Researcher: The target is a copper binding protein of the plastocyanin/azurin family from Methanococcoides.

Target sequence: MAGCIGDNGDEVPVDNETPVDVPDENISEDDDVPVDENGDVIEPQTYMIRLGRLDRYAAIPNYLEINRGDTIIWRNEMKERKLLFEVISEDNLWEEERIAPGMQFNYTFTEQGAYNFTVPPWDAMNHTVIVK

Starting binder: SRYRLMLMALFKRYFEQVEENPENAERILRELKREAAKIPLSPKDQERFEMWVDDAREVAKELLEEMRAAAQ

Computed backbone of the complex, before any changes:
């Protein structure tokens, strides 16, 4: 059994659809472990949605496809303006999440589906996550 | 809701004015609040609106500080 290697929490910054590195979850022993079309174990990944990058009122990326078990981090990247962003799940995944500048919120998706999010009043922050 | 969408459009229009004329922010925001009062808002959307107004006021203060520093 391969042990998990301690990760480097200061790894490369997350961009668009590129997953961030996480410690490997090894060895499937359960029927519920997600696998790809070749039968290989799909390790949980973490993605970032950047809100207010370069002080723009937009979400980047605004469309993302992930697998069940994956995590998304929403980060408020406003630097010159102290704007709070409330990320509303149009699918009622949570009741209320407000993200102050420089702060973040994460959520792990366990159910397949299409999920829509808004950040009023900013239309350009609307985004969609597909969970396969 | 459609009322939240009306509020969002109203806020964005006045926020642009605040960014263009931060020295007039309190007058602009007072006018915004007067117009927003005409929209029947849920308590939650009223809370959101107040948060947006507070943010706009802070932005105006930051812009004015930048303008004063640039004038030195």

Modeller: All the structures and binding outcomes here are computed predictions, not measurements.

Researcher: How does the first candidate, E47L in binder helix 3, fare?

Modeller: It ranks lower than the start, which stays the baseline. Binder Glu47 forms a salt bridge with target Arg98 while lying near the like-charged target Glu96. Leucine finds no lasting contact, and two neighbouring interactions disappear: binder Lys44 with target Glu96, and binder Met51 with target Arg98. The acid's attraction seems to outweigh its repulsion.

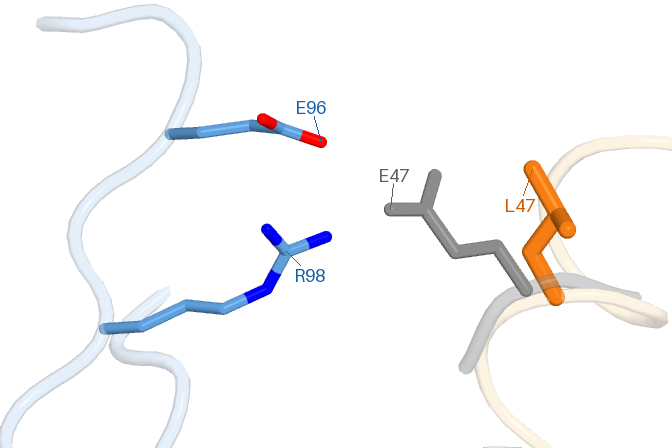
E47L beside target Glu96 and Arg98, with the old side chain gray, the new one orange and target residues blue. In every panel, a dashed line is a polar contact in that particular model; the text counts only contacts that most of the models share.

Researcher: What about R4K, K12Y and E66K together?

Modeller: Predicted binding is far weaker. In the baseline, binder Arg4 only grazes the target, binder Lys12 rests on target Pro121 and pairs with target Asp123, and binder Glu66 sits near target Glu80. The candidate cannot be placed reliably on the target, and no single change can be blamed.

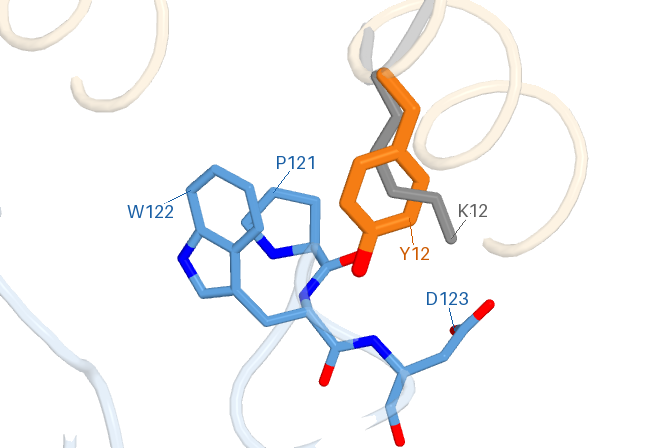
K12Y, overlaid on the earlier design's pose, near target Pro121, Trp122 and Asp123.

Researcher: What does V18I do in helix 1?

Modeller: It ranks higher and becomes the baseline. Neither valine nor isoleucine keeps a contact with the target, so the contacts don't explain the gain. The extra methylene might improve packing within the binder.

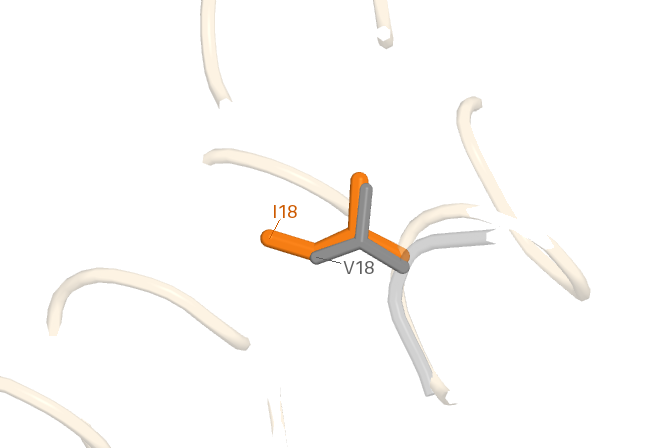
V18I, with no target residue close enough to draw.

Researcher: And K12V, on the same helix?

Modeller: This candidate underperforms in silico, so lysine stays. Valine lies against target Pro121 and Trp122 but gives up the salt bridge to target Asp123. A new bridge appears between binder Glu62 and target Lys82, yet the trade apparently doesn't pay in this sequence.

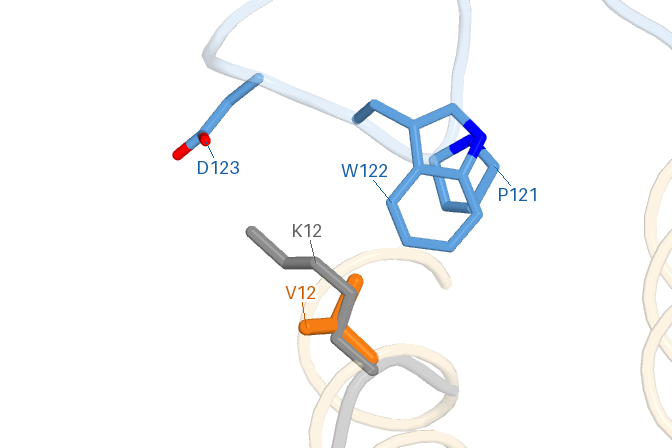
K12V beside target Pro121, Trp122 and Asp123.

Researcher: How do R4Y, V59D and L63W do as a set?

Modeller: They rank far lower, with no dependable bound arrangement. Binder Arg4 is peripheral, but in helix 3 Val59 sits against target Arg81 and Leu83, and binder Leu63 also meets that arginine. A charge or a bulky ring could disrupt this packing, though the changes aren't separated.

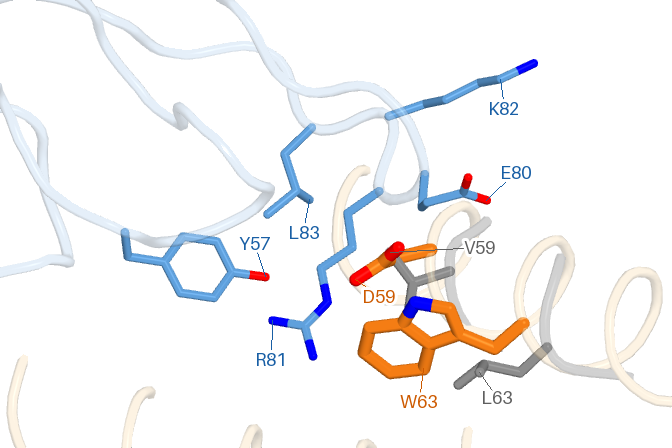
V59D and L63W near target Tyr57, Arg81 and Leu83.

Researcher: What happens with M8S, E47D and E62Q?

Modeller: Predicted binding is stronger, and all three join the baseline. Binder Ser8 touches target Pro121, where methionine also reaches Pro120. Binder Asp47 keeps the bridge to target Arg98, and binder Gln62 keeps the packing and backbone hydrogen bond with target Lys82. Elsewhere, binder Arg48 now meets target Pro120, while binder Glu19 loses its hydrogen bond to target Tyr57. The credit belongs to the group.

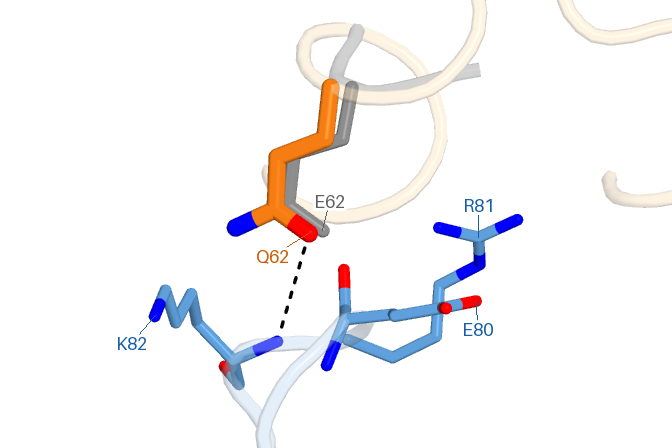
E62Q beside target Glu80, Arg81 and Lys82.

Researcher: D55E lengthens an acid in helix 3. What follows?

Modeller: It is predicted to be severely damaging. Binder Asp55 leans on target Leu83 and hydrogen bonds to the backbone of target Leu84. Glutamate keeps both and adds packing against Leu84, so the contacts don't account for the drop. Perhaps the longer chain reaches that backbone only with strain.

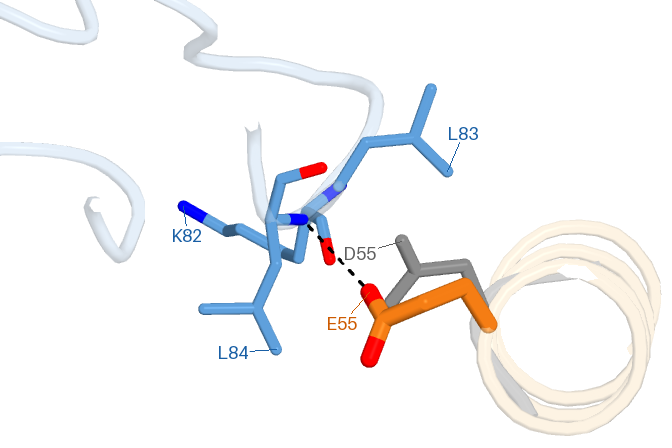
D55E beside target Lys82, Leu83 and Leu84.

Researcher: What about F11L in helix 1?

Modeller: That candidate is far inferior by the score. Binder Phe11 lies against target Pro121 and Trp122, and with leucine the binder's placement becomes uncertain. Aromatic rings pair well with proline and tryptophan, and a smaller, branched side chain probably cannot supply the same flat surface.

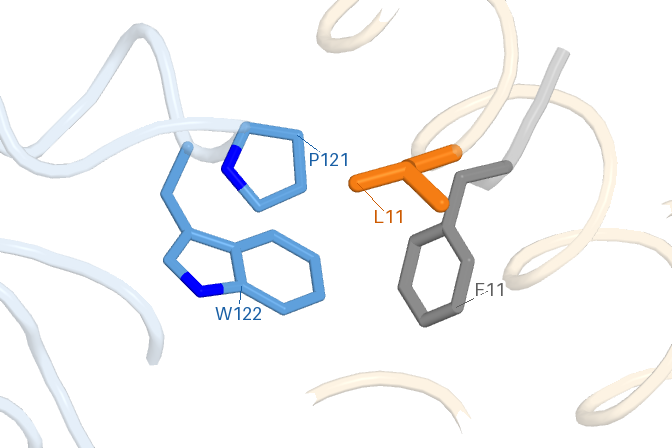
F11L beside target Pro121 and Trp122.

Researcher: And E19L, farther along that helix?

Modeller: It ranks lower. Binder Glu19 only brushes target Tyr57, whereas leucine settles against target Arg81. Binder Glu66 meanwhile loses its salt bridge to that arginine, so the new nonpolar contact may cost a more useful charged one.

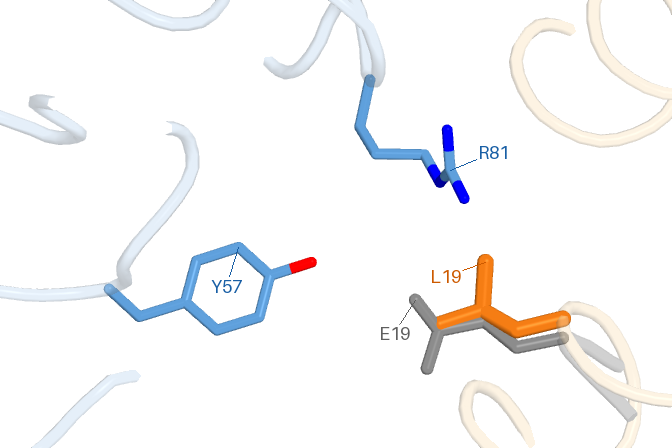
E19L near target Tyr57 and Arg81.

Researcher: How does a candidate with F11Y, K12Y and K44V compare?

Modeller: It underperforms badly in silico, and no trustworthy complex emerges. In the baseline, binder Phe11 and Lys12 both cover target Pro121 and Trp122, the lysine also pairs with target Asp123, and binder Lys44 has no stable partner. Two tyrosines may crowd that patch, but their separate effects are unknown.

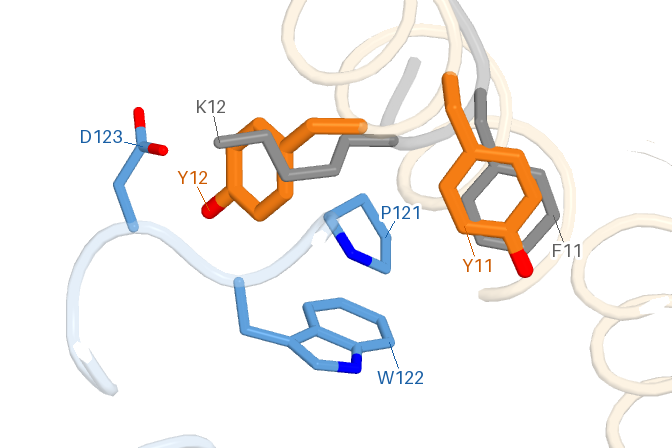
F11Y and K12Y near target Pro121, Trp122 and Asp123.

Researcher: What about S8I, E19F and D47Y?

Modeller: Predicted binding is much weaker, and the bound position is unresolved. Larger, less polar groups replace binder Ser8 at target Pro121, binder Glu19 near target Tyr57, and binder Asp47 at target Arg98. Losing the salt bridge at 47 would fit the E47L result, although any of the three could contribute.

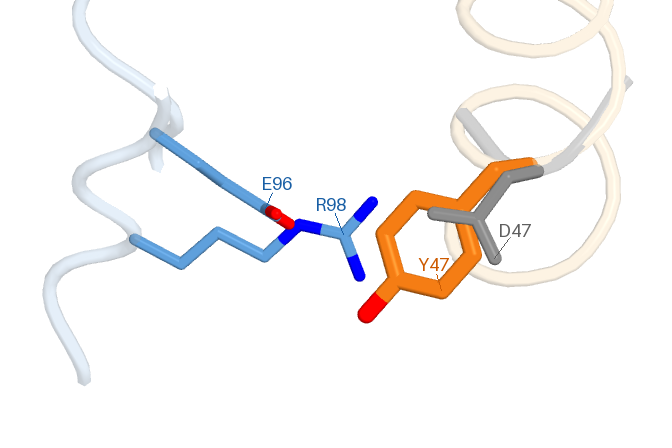
D47Y, overlaid on the earlier design's pose, near target Glu96 and Arg98.

Researcher: What does K12V do on the present baseline?

Modeller: Here it is predicted to be advantageous, and it is carried forward. Valine keeps lysine's packing against target Pro121 and Trp122 and drops the bridge to target Asp123. The same change ranks lower without M8S, E47D and E62Q, so its value depends on the surrounding sequence. The contacts don't show why.

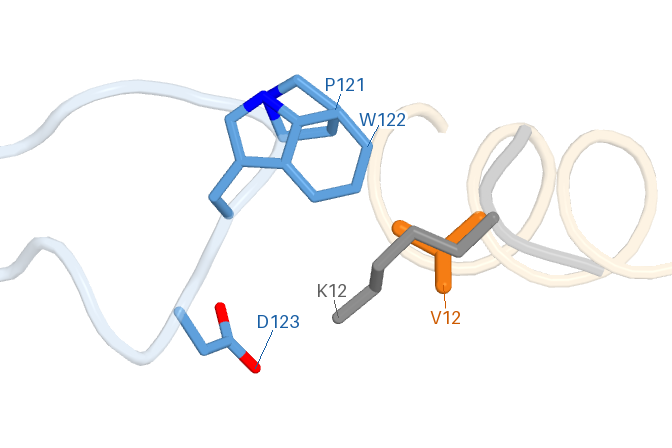
K12V near target Pro121, Trp122 and Asp123.

Researcher: How about F15Y, E23Q and D55Q together?

Modeller: The set is inferior by the score. Binder Tyr15 keeps phenylalanine's packing against target Tyr57 and Trp122 and adds a hydrogen bond to Tyr57. Binder position 23, in a loop, has no lasting target contact either way. Binder Gln55 retains aspartate's contacts and adds packing against target Leu84. Binder Trp52 loses its hydrogen bond to the backbone of target Pro120, which may be part of the cost.

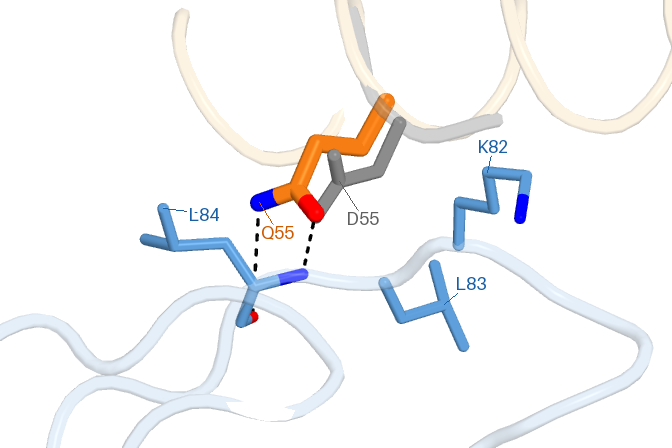
D55Q beside target Lys82, Leu83 and Leu84.

Researcher: And F15Y alone?

Modeller: It ranks far lower than the baseline. The tyrosine again hydrogen bonds to target Tyr57 and now also touches target Leu83. Binder Arg4 gains contact with target Pro120, and binder Glu19 engages target Tyr57 and Arg81, while binder Glu66 loses its bridge to Arg81. More contacts need not mean a better design. Partly burying the hydroxyl may be costly in both Tyr15 candidates, though it is unclear why this one falls further.

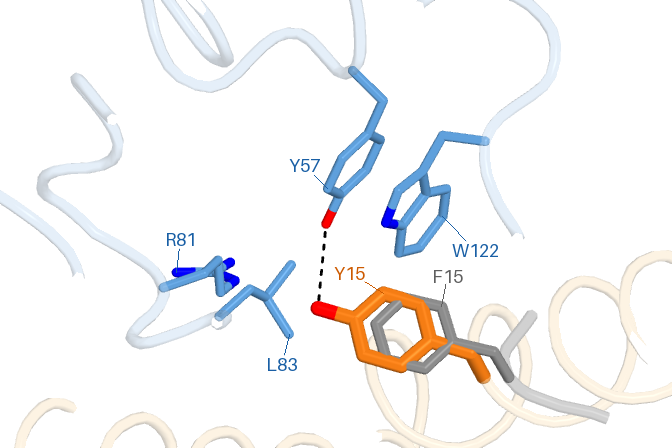
F15Y among target Tyr57, Arg81, Leu83 and Trp122.

Researcher: What comes of R48N, M51W and D55K in helix 3?

Modeller: Together they are predicted to be highly damaging, leaving no reliable binding geometry. In the baseline, binder Arg48 pairs with target Glu86 and touches Ile88, binder Met51 lies against target Leu84 and Arg98, and binder Asp55 holds the Leu84 backbone. A lost salt bridge, added bulk and a reversed charge are all plausible causes.

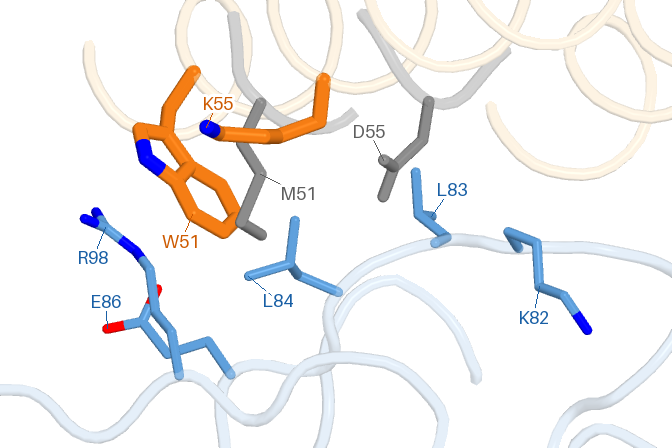
M51W and D55K near target Leu83, Leu84, Glu86 and Arg98.

Researcher: What about E20A in helix 1?

Modeller: It is predicted to be tolerated, ranking about level, and the baseline keeps glutamate. Neither side chain holds on to the target. Binder Glu19 gains a hydrogen bond to target Tyr57, with no evident benefit.

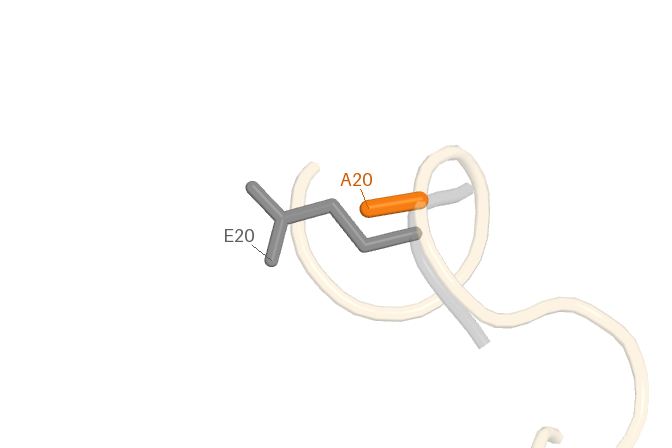
E20A, with no target residue near enough to show.

Researcher: And E23Q by itself?

Modeller: It underperforms in silico and is not kept. This binder loop position has no steady partner on the target before or after. Binder Arg4 gains packing against target Pro120 and binder Glu19 a hydrogen bond to target Tyr57, which leaves the decline unexplained.

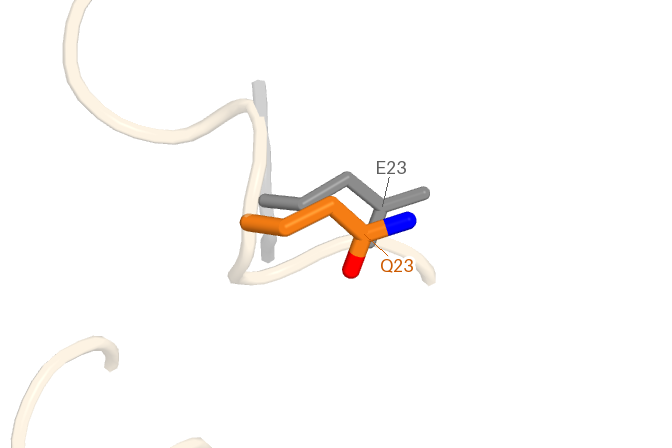
E23Q, with no target residue within drawing distance.

Researcher: Which design is best overall?

Modeller: The one carrying M8S, K12V, V18I, E47D and E62Q. It ranks far higher than the start, and its interface is predicted with confidence.

Final binder: SRYRLMLSALFVRYFEQIEENPENAERILRELKREAAKIPLSPKDQDRFEMWVDDAREVAKQLLEEMRAAAQ

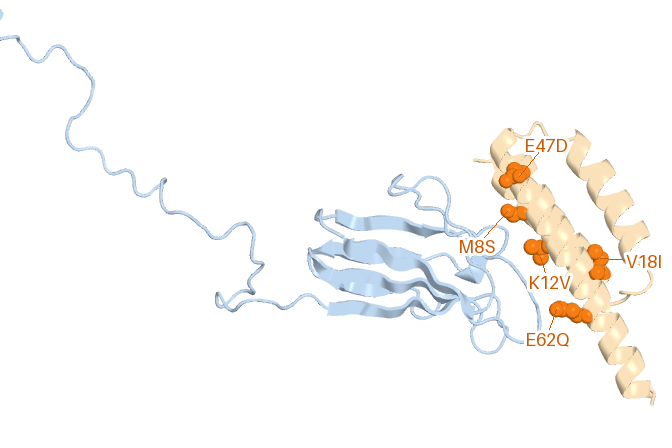
The whole final complex, with the target pale blue, the binder pale orange and side chains that differ from the start as orange spheres.

Researcher: What does this target want from a binder?

Modeller: The predictions favor a largely nonpolar face on binder helix 1, with Phe11 against target Pro121 and Trp122, and Phe15 against target Tyr57 and Trp122. The smaller binder Ser8 and Val12 complete that face, although valine helps only once M8S, E47D and E62Q are present. Binder Ile18 is favored without any steady target contact.

On binder helix 3, they favor Trp52 at target Pro120 and Pro121, and the short Asp55 at the backbone of target Leu84. Binder Met51, Val59 and Leu63 supply nonpolar packing along target Leu84, Leu83 and Arg81. Complementary charges surround these contacts, with binder Arg4, Asp47, Arg48 and Glu66 pairing with target Glu90, Arg98, Glu86 and Arg81, respectively.

The predictions argue against leucine at binder positions 19 and 47, and against glutamine at 23. Above all, they disfavor F11L, F15Y and D55E, each of which looks conservative yet greatly weakens predicted binding.